The target is a DUF1573 domain-containing protein from Bacteroidales.

Target sequence: MLLFNCNEHIYKIYSNQSFEDICSIAYKNEKAFCIVLVDSTQELSRRYCLNLKNKGFVDTSKAIYNIADVNISSNAWYMKWLCPLSLPLTCVFSDTGTLIDLIPGATKETFLYTTEAISDMKITNYHYPNRFKIPKYNAIHLLNQVLKCKMDLNRGMCESAK

Starting minibinder sequence: SLEEAMEKARKLIEKIKEERKIKREEYKAIPADSEEKKELRESYKDFLRITKLLIEELEEKLKKVEERLRRLR

Folding the sequences together gives this model.
């Protein structure tokens, strides 16, 4: 069996695509997806974006990656819903749009936890600093339910339009 | 089916509204007599702020879907 890298995956990092579009791509490919939330006015975010665009920096054969700059108005809803304490923030989703993990920073730990979240596909204790009190944490779990409802509505509309 | 998805969304809105009522009552019972209690109270405020936005987003989505269905008739 030819298991060598003859069938190399094309390295692709999306930028500022809609959540719905990325989720649709992930769903069709049965892959997790990551929204890498960044603030382009901050040096750490700019450097992380440059690193992500280097071939092989992350494993794009395992997940779809989309960089979402919070300075773009269509991405502002992430700030309202997630209320992140710092950026960059890697938001890992299942192929059906369930938020699995929120992973802060741009360190080696960020990559380790992202890889684990992609492999496990289970809601974890969120690696976001444990400053979330139980009520705020409950709101984030409700966010998952809202995101699922929105995606189900989108799919229902597509099927009805046929 | 689309109708099932819409009904689930409506039920979720009502579930979130009920959880907000419960959280408001719990919030009223928390004294602000330590830094730990002040932080807990802030988490309740965050819950109420976030869940209000969630309801608004879901209601807006339902409104758009309902308008699209009317155009298909």
């Amino acid at each position: 069996m030819l298991l060598f890298n003859c069938n190399e995956h094309i390295y692709k990092i999306y930028s500022n695509q809609s959540f719905e579009d990325i989720c649709s791509i992930a769903y069709k490919n049965e892959k997790a997806f990551c929204i890498v939330l960044v603030d382009s006015t901050q040096e750490l975010s700019r450097r992380y974006c440059l690193n992500l665009k280097n071939k092989g920096f992350v494993d794009t054969s395992k997940a779809i990656y989309n960089i979402a700059d919070v300075n773009i108005s269509s991405n502002a809803w992430y700030m309202k819903w997630l209320c992140p304490l710092s950026l960059p923030l890697t938001c890992v989703f299942s192929d059906t749009g369930t938020l699995i993990d929120l992973i802060p920073g741009a360190t080696k730990e960020t990559f380790l936890y992202t890889t684990e979240a992609i492999s496990d596909m289970k809601i974890t204790n969120y690696h976001y600093p444990n400053r979330f009190k139980i009520p705020k944490y409950n709101a984030i779990h409700l966010l998952n339910q809202v995101l699922k409802c929105k995606m189900d509505l989108n799919r229902g509309m597509c099927e009805s339009a046929k | 089916s689309l109708e099932e998805a819409m009904e689930k969304a409506r039920k979720l809105i009502e579930k979130i509204k009920e959880e907000r009522k419960i959280k408001r009552e719990e919030y009223k019972a928390i004294p602000a007599d330590s830094e730990e209690k002040k932080e807990l109270r802030e988490s309740y405020k965050d819950f109420l702020r976030i869940t209000k936005l969630l309801i608004e987003e879901l209601e807006e989505k339902l409104k758009k879907v309902e308008e699209r269905l009317r155009r298909l008739r």

All structures and binding outcomes here are computed predictions, with no affinity measurements behind them.

The first mutant is L12H+E19L+T51V, and it is predicted to bind more weakly than the starting design. In the binder's first helix, L12 packs against target Q145, V146 and C149. Histidine hydrogen-bonds to Q145 and touches K148 and C149, but leaves V146. Binder L19 and, in the second helix, V51 both pack against target L142. The pose shifts, and binder K15 loses its hydrogen bond to Q145. A polar ring may suit the V146 patch less well than leucine, though no substitution is tested separately.

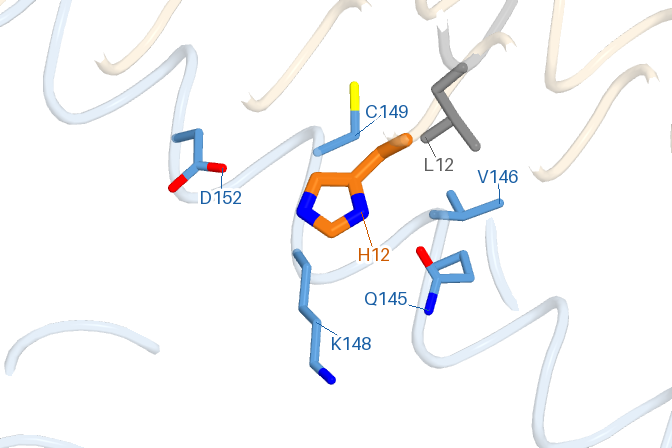
L12H beside target Q145, V146, K148 and C149, with the old side chain in gray, the new one in orange and target residues in blue. In every panel, a dashed line is a polar contact in that particular model; the text goes by what most predictions agree on, which may be fewer bonds.

For S43K+L53I+E57K, all in the second helix, the predicted effect is negative. Binder S43 hydrogen-bonds to the backbone of target K136, whereas lysine only grazes that loop. Isoleucine at 53 loses the contact with target K80. E57K keeps its packing against target W81 but gives up a salt bridge with K150, putting like charges near each other. Any of these losses could contribute.

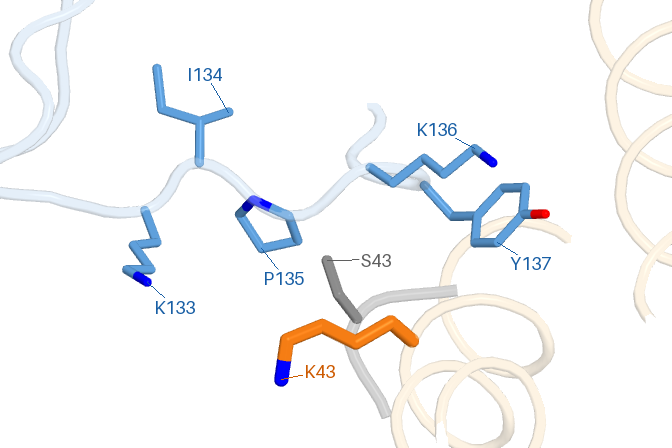
S43K with target residues K133 to Y137.

L2Y+Y44W+D46W is expected to reduce affinity. At the start of the first helix, tyrosine keeps the contact with target G156 and trades M157 for S160. Binder W44 loses the packing that Y44 has against target P135, and W46 exchanges a salt bridge with K136 for contact with A139. Binder S43 and F47 also lose contacts in this region, suggesting that the larger rings fit it poorly.

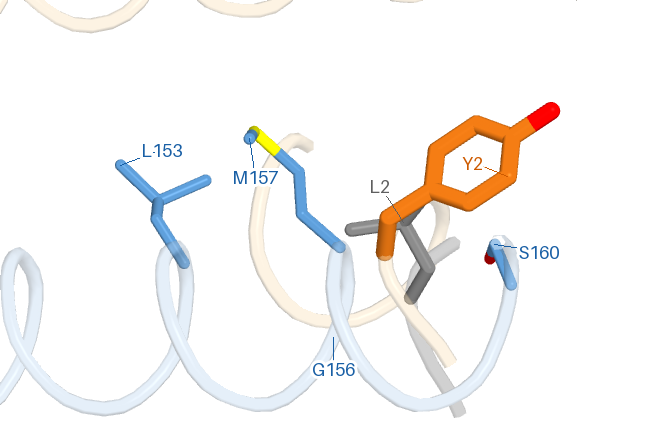
L2Y with target L153, G156, M157 and S160.

K38R leaves predicted binding about the same. Neither side chain makes steady contact with the target from this second-helix position, and the charge is conserved. The starting design remains the best design so far.

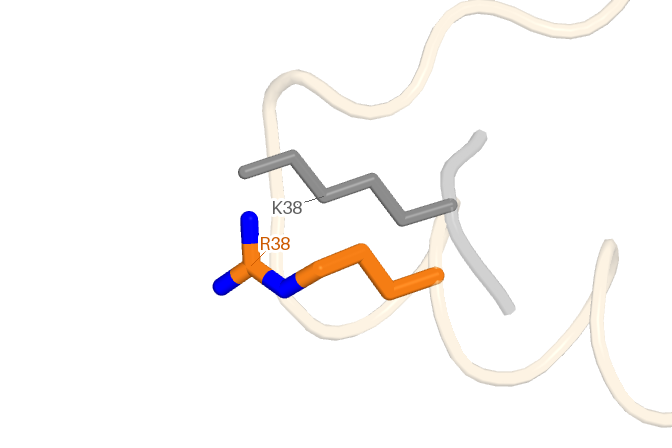
K38R, with no target residue close enough to be drawn.

With A5K+L53K, predicted binding is stronger. Binder A5 packs against target D152 and L153, while lysine lies against D152 and G156. Its positive charge may suit the aspartate, although no salt bridge is seen. Position 53 moves from target K80 to C83, perhaps because a flexible lysine sits more comfortably at this edge than leucine. Elsewhere, binder L58 gains target C149 and binder K23 switches from P135 to Y137. The credit cannot be divided, and both substitutions are carried forward.

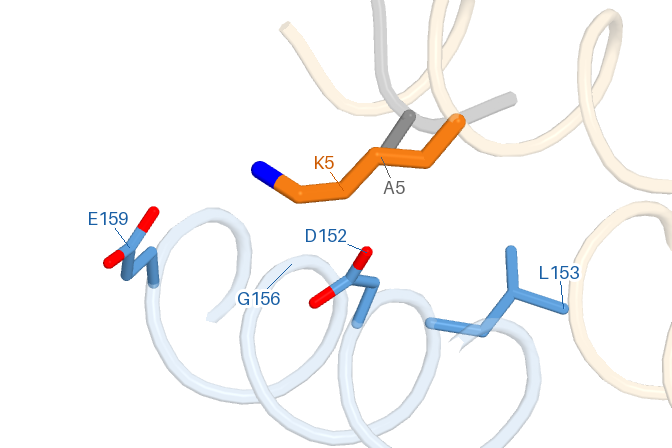
A5K with target D152, L153, G156 and E159.

R24K+K64R is predicted to bind more weakly than the best design so far. These substitutions, one in each helix, conserve charge, and neither position touches the target steadily before or after. Binder K23 slips from target Y137 back to P135, while S43 and Y44 gain contacts with the same loop. The contacts offer no clear explanation.

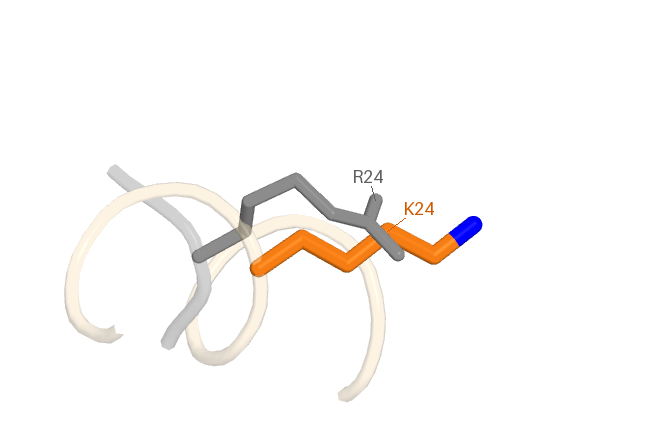
R24K, with no target residue near enough to show.

The predicted effect of D46E is negative. In the best design so far, binder D46 only brushes target L85 and R131. The longer glutamate reaches K80 without forming a salt bridge, and binder I50 picks up target W81. Added contact evidently need not help, and the reason for the decline is unclear.

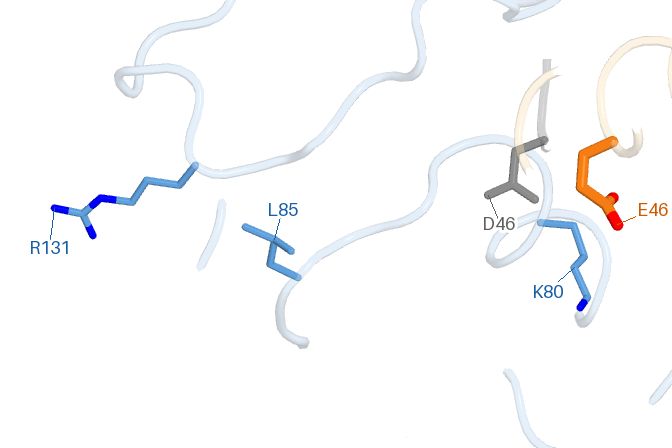
D46E with target K80, L85 and R131.

Predicted binding is much weaker for E19V+E26R+L40Q. All the original side chains lightly touch the target loop around P135 and Y137. Binder V19 retains only a faint contact with target L142, R26 has no steady partner, and Q40 grazes Y113 in a shifted pose. Binder K23 loses Y137, and L58 loses C149. The light loop contacts may together help position the binder.

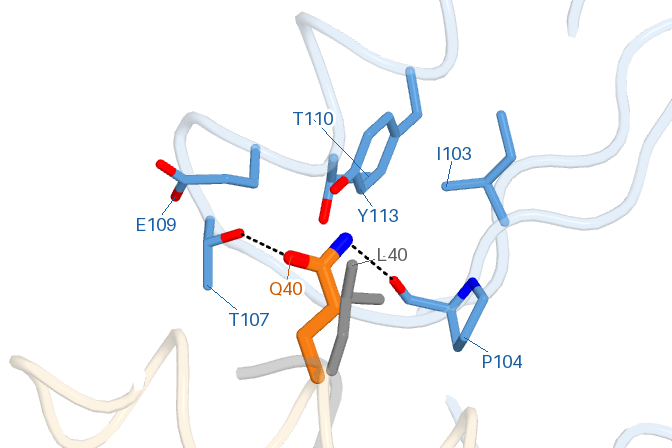
L40Q near target I103, P104, T107, E109, T110 and Y113, with the old binder laid onto the new pose.

L40P+F47L is expected to reduce affinity sharply. Binder L40 skims the target from K133 to P135, and F47 packs against I134. The mutant cannot be placed on the target with confidence, so its contacts are unknown. Proline lacks the backbone NH that a helix needs, and leucine offers less surface than phenylalanine, so either could be responsible.

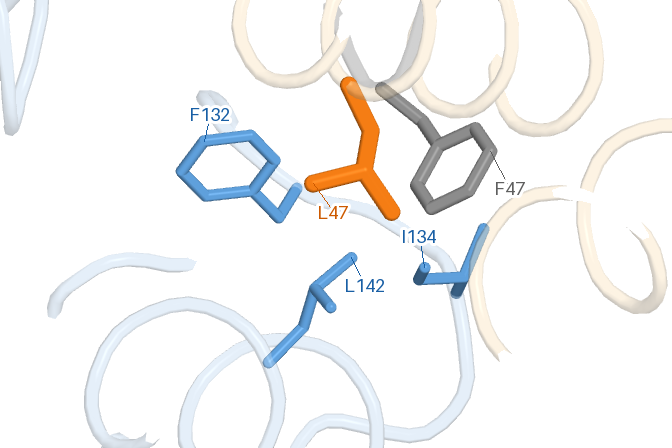
F47L with target F132, I134 and L142.

L54A+E57S+R68E, in the second helix, is predicted to bind more tightly. Binder L54 packs against target W81, L142, L143 and V146, whereas alanine just grazes V146. Serine at 57 replaces the salt bridge to target K150 with a hydrogen bond, and E68 keeps the contact with M157. Binder D46 gains target R131, while K15 loses its bond to Q145. Smaller side chains may let the helix settle better, and the added negative charge may suit this lysine-rich target, but the lost packing makes the result hard to explain. All three substitutions join the best design so far.

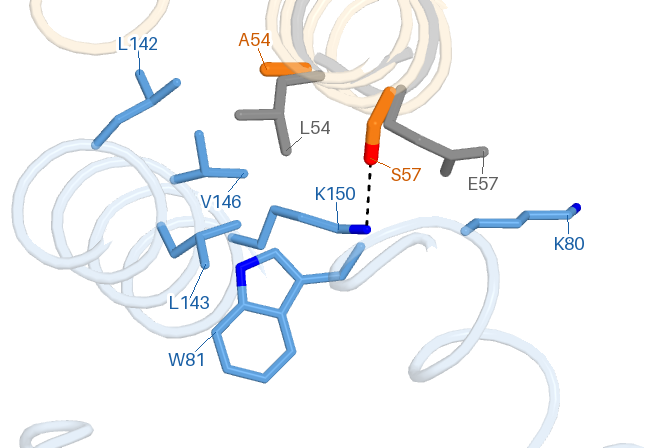
L54A and E57S with target K80, W81, L142, L143, V146 and K150.

L2I+K23T has a strongly negative predicted effect. Isoleucine touches target G156 and M157 just as leucine does. Binder K23 packs against target I134 and hydrogen-bonds to the P135 backbone, but the short threonine makes no steady contact. The pose shifts, breaking the salt bridge from binder D46 to target R131 and separating binder F47 from Y137. Losing the lysine's reach is a plausible cause, though L2I may contribute.

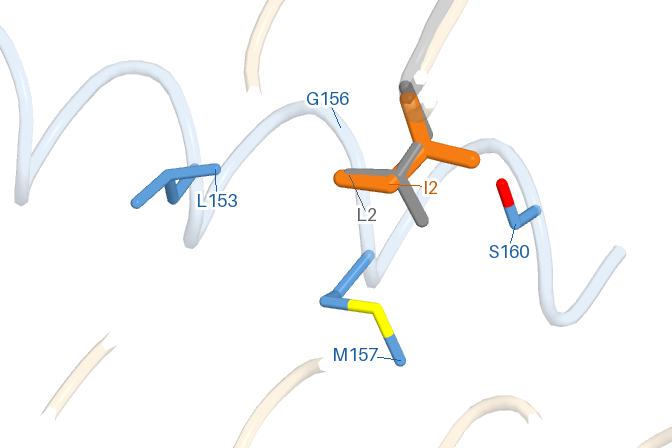
L2I with target L153, G156, M157 and S160, the old binder being laid onto the new pose.

With R70K, predicted binding is weaker. Neither side chain at this position, near the end of the second helix, has a steady target partner, so the contacts do not account for the result.

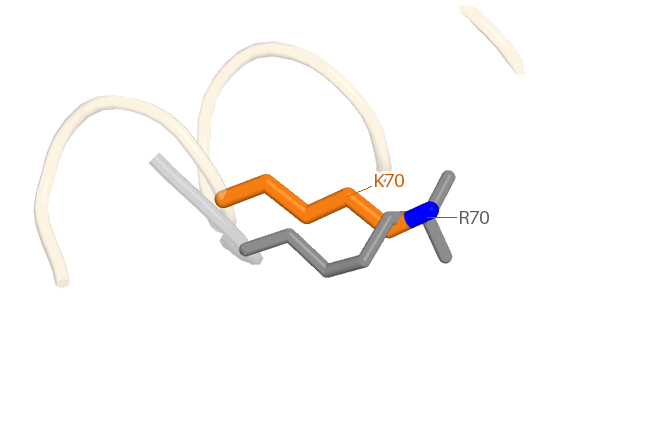
R70K, with no target residue within drawing range.

L2Y+M6Y+K23E is predicted to bind far more weakly, and no reliable pose emerges. In the best design so far, binder L2 and M6 cover target G156, M157 and L153, while K23 holds the loop at I134 and P135. The tyrosines may crowd the helical patch, and glutamate cannot donate a hydrogen bond to a backbone carbonyl as lysine can.

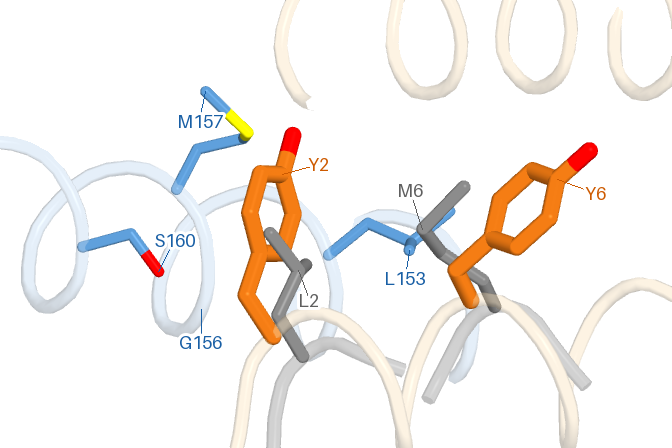
L2Y and M6Y with target L153, G156, M157 and S160, the mutant being laid onto the earlier design's pose.

V65M is expected to reduce affinity greatly. Binder V65, late in the second helix, rests against target M157, and methionine reaches L153 as well. However, the pose shifts: binder K23 loses I134 and P135, and D46 loses its packing against R131. Extra length here may lever the binder away from its hold on the distant loop.

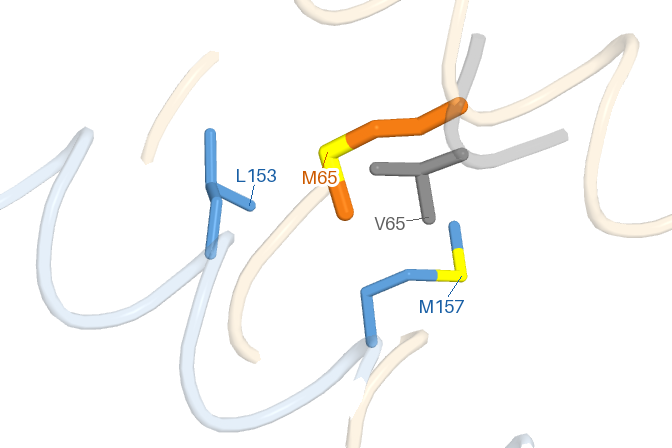
V65M with target L153 and M157.

For K61D, the predicted effect is positive. Binder K61 packs against target L153 and hydrogen-bonds to N154. Aspartate instead packs against K150 and forms a salt bridge with it. Binder A9 gains target C149 and L62 gains L153, although L2 leaves M157 and I50 leaves C83. Replacing a positive charge with a negative one beside K150 is the likely benefit. This mutant becomes the best design so far.

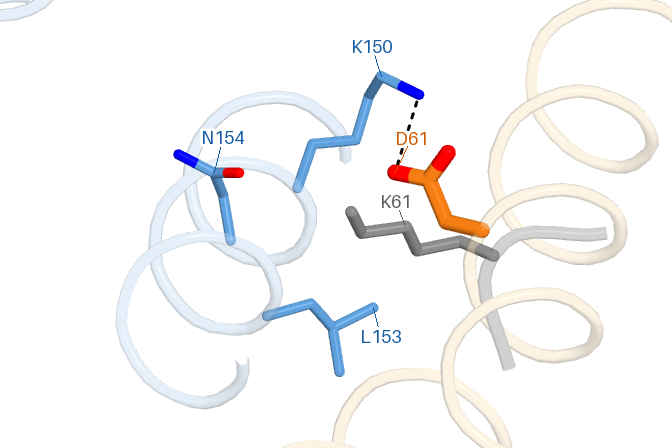
K61D with target K150, L153 and N154.

L2I+K23T+V65I is predicted to bind more weakly. Both isoleucines keep the existing partners, target G156 for position 2, and L153 and M157 for position 65. Threonine loses the packing of binder K23 against target K136 and Y137, again suggesting that it is too short. Binder M6, A9 and D61 also lose packing along the target helix.

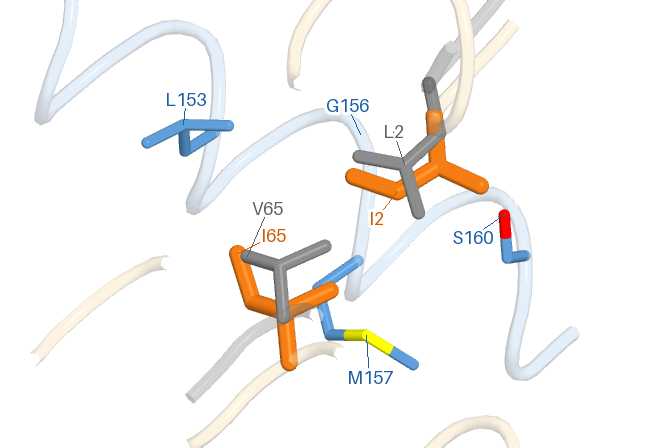
L2I and V65I with target L153, G156, M157 and S160.

L2I alone is expected to reduce affinity. Either side chain touches target G156, and binder S43 even gains a hydrogen bond to the N130 backbone, so the contacts do not explain the decline. Isoleucine branches close to the backbone and may suit this helix less well. K23T therefore need not be the only liability in the mutants that combine it with L2I.

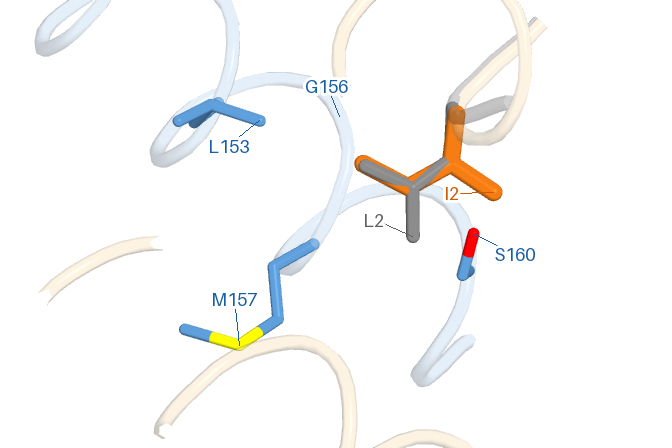
L2I with target L153, G156, M157 and S160.

The predicted effect of L2I+K64R is negative. Binder I2 touches target M157 as well as G156, R64 loses the lysine's faint contact with M157, and binder L62 comes off L153. Since L2I is unfavorable by itself, this says little about K64R.

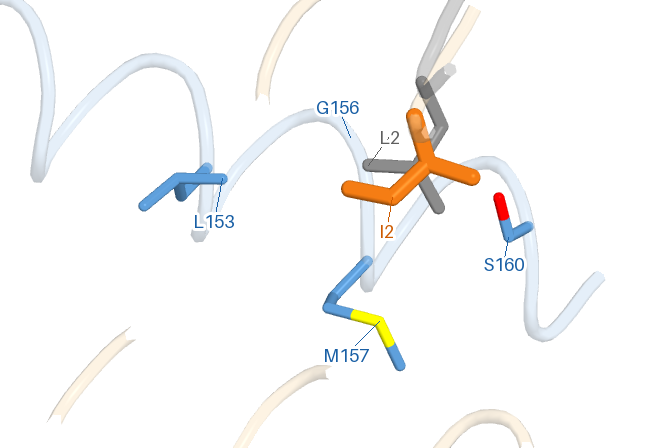
L2I, from the double mutant, beside target L153, G156, M157 and S160.

Predicted binding is weaker for S43T+L62A. Binder S43 packs against target Y137, while threonine only brushes K133. Alanine at 62 loses the leucine's contact with target L153. Binder M6 loses L153 too and D61 its packing against K150, although A9 moves from C149 onto L153. Poorer packing at either substituted position could underlie the result.

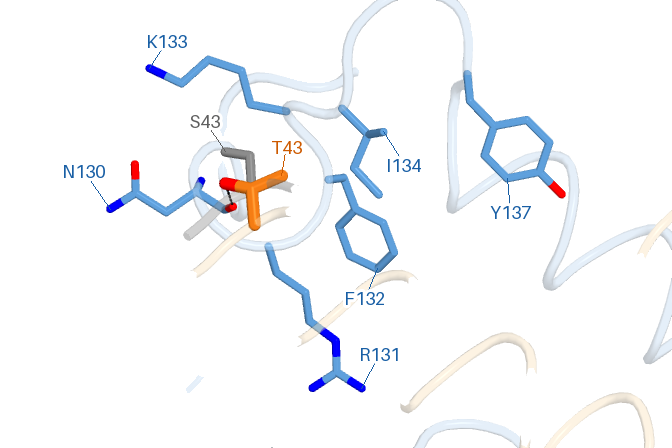
S43T with target N130 to I134 and Y137.

The best design overall carries A5K+L53K+L54A+E57S+K61D+R68E. It is predicted to bind far more tightly than the starting design, with a confidently modelled interface.

Final sequence: SLEEKMEKARKLIEKIKEERKIKREEYKAIPADSEEKKELRESYKDFLRITKKAIESLEEDLKKVEEELRRLR

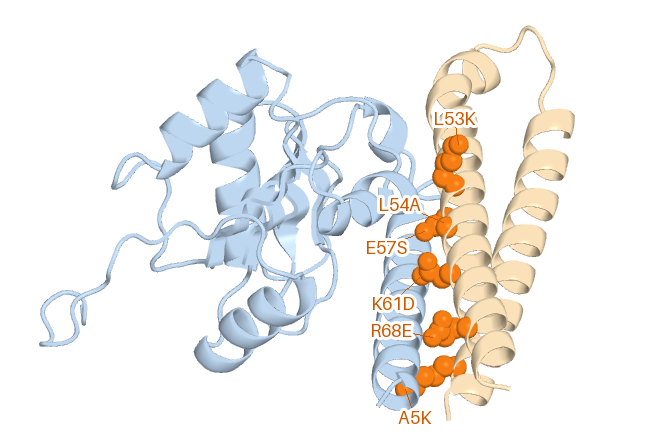
The final complex, with the target in pale blue, the binder in pale orange and side chains that differ from the start as orange spheres.

The predictions favor a binder that covers the target's hydrophobic stripe of L142, V146, C149, L153 and M157 with moderately sized nonpolar side chains. Binder L12, I16 and L58 cover the first part, and M6, L62 and V65 cover the L153 end, with leucine preferred over isoleucine at position 2 beside G156. Around target F132, I134 and Y137, they favor retaining the long K23, the small S43 and the hydrophobic L40, Y44, F47 and I50.

Polar partners line the edges. The clearest single gain in predicted affinity is aspartate at binder 61, facing target K150, which also hydrogen-bonds to binder S57. Binder K15 pairs with target Q145, E60 with K80, and R49 with the C83 backbone. Lysines at 5 and 53, alanine at 54 and glutamate at 68 are favored only as parts of combinations.

The predictions argue against methionine at binder 65, glutamate at 46 and a positive charge facing target K150. On weaker evidence from combined substitutions, they also disfavor shortening or reversing the charge of K23, placing tyrosines at 2 and 6 or tryptophans at 44 and 46, and putting proline in the second helix.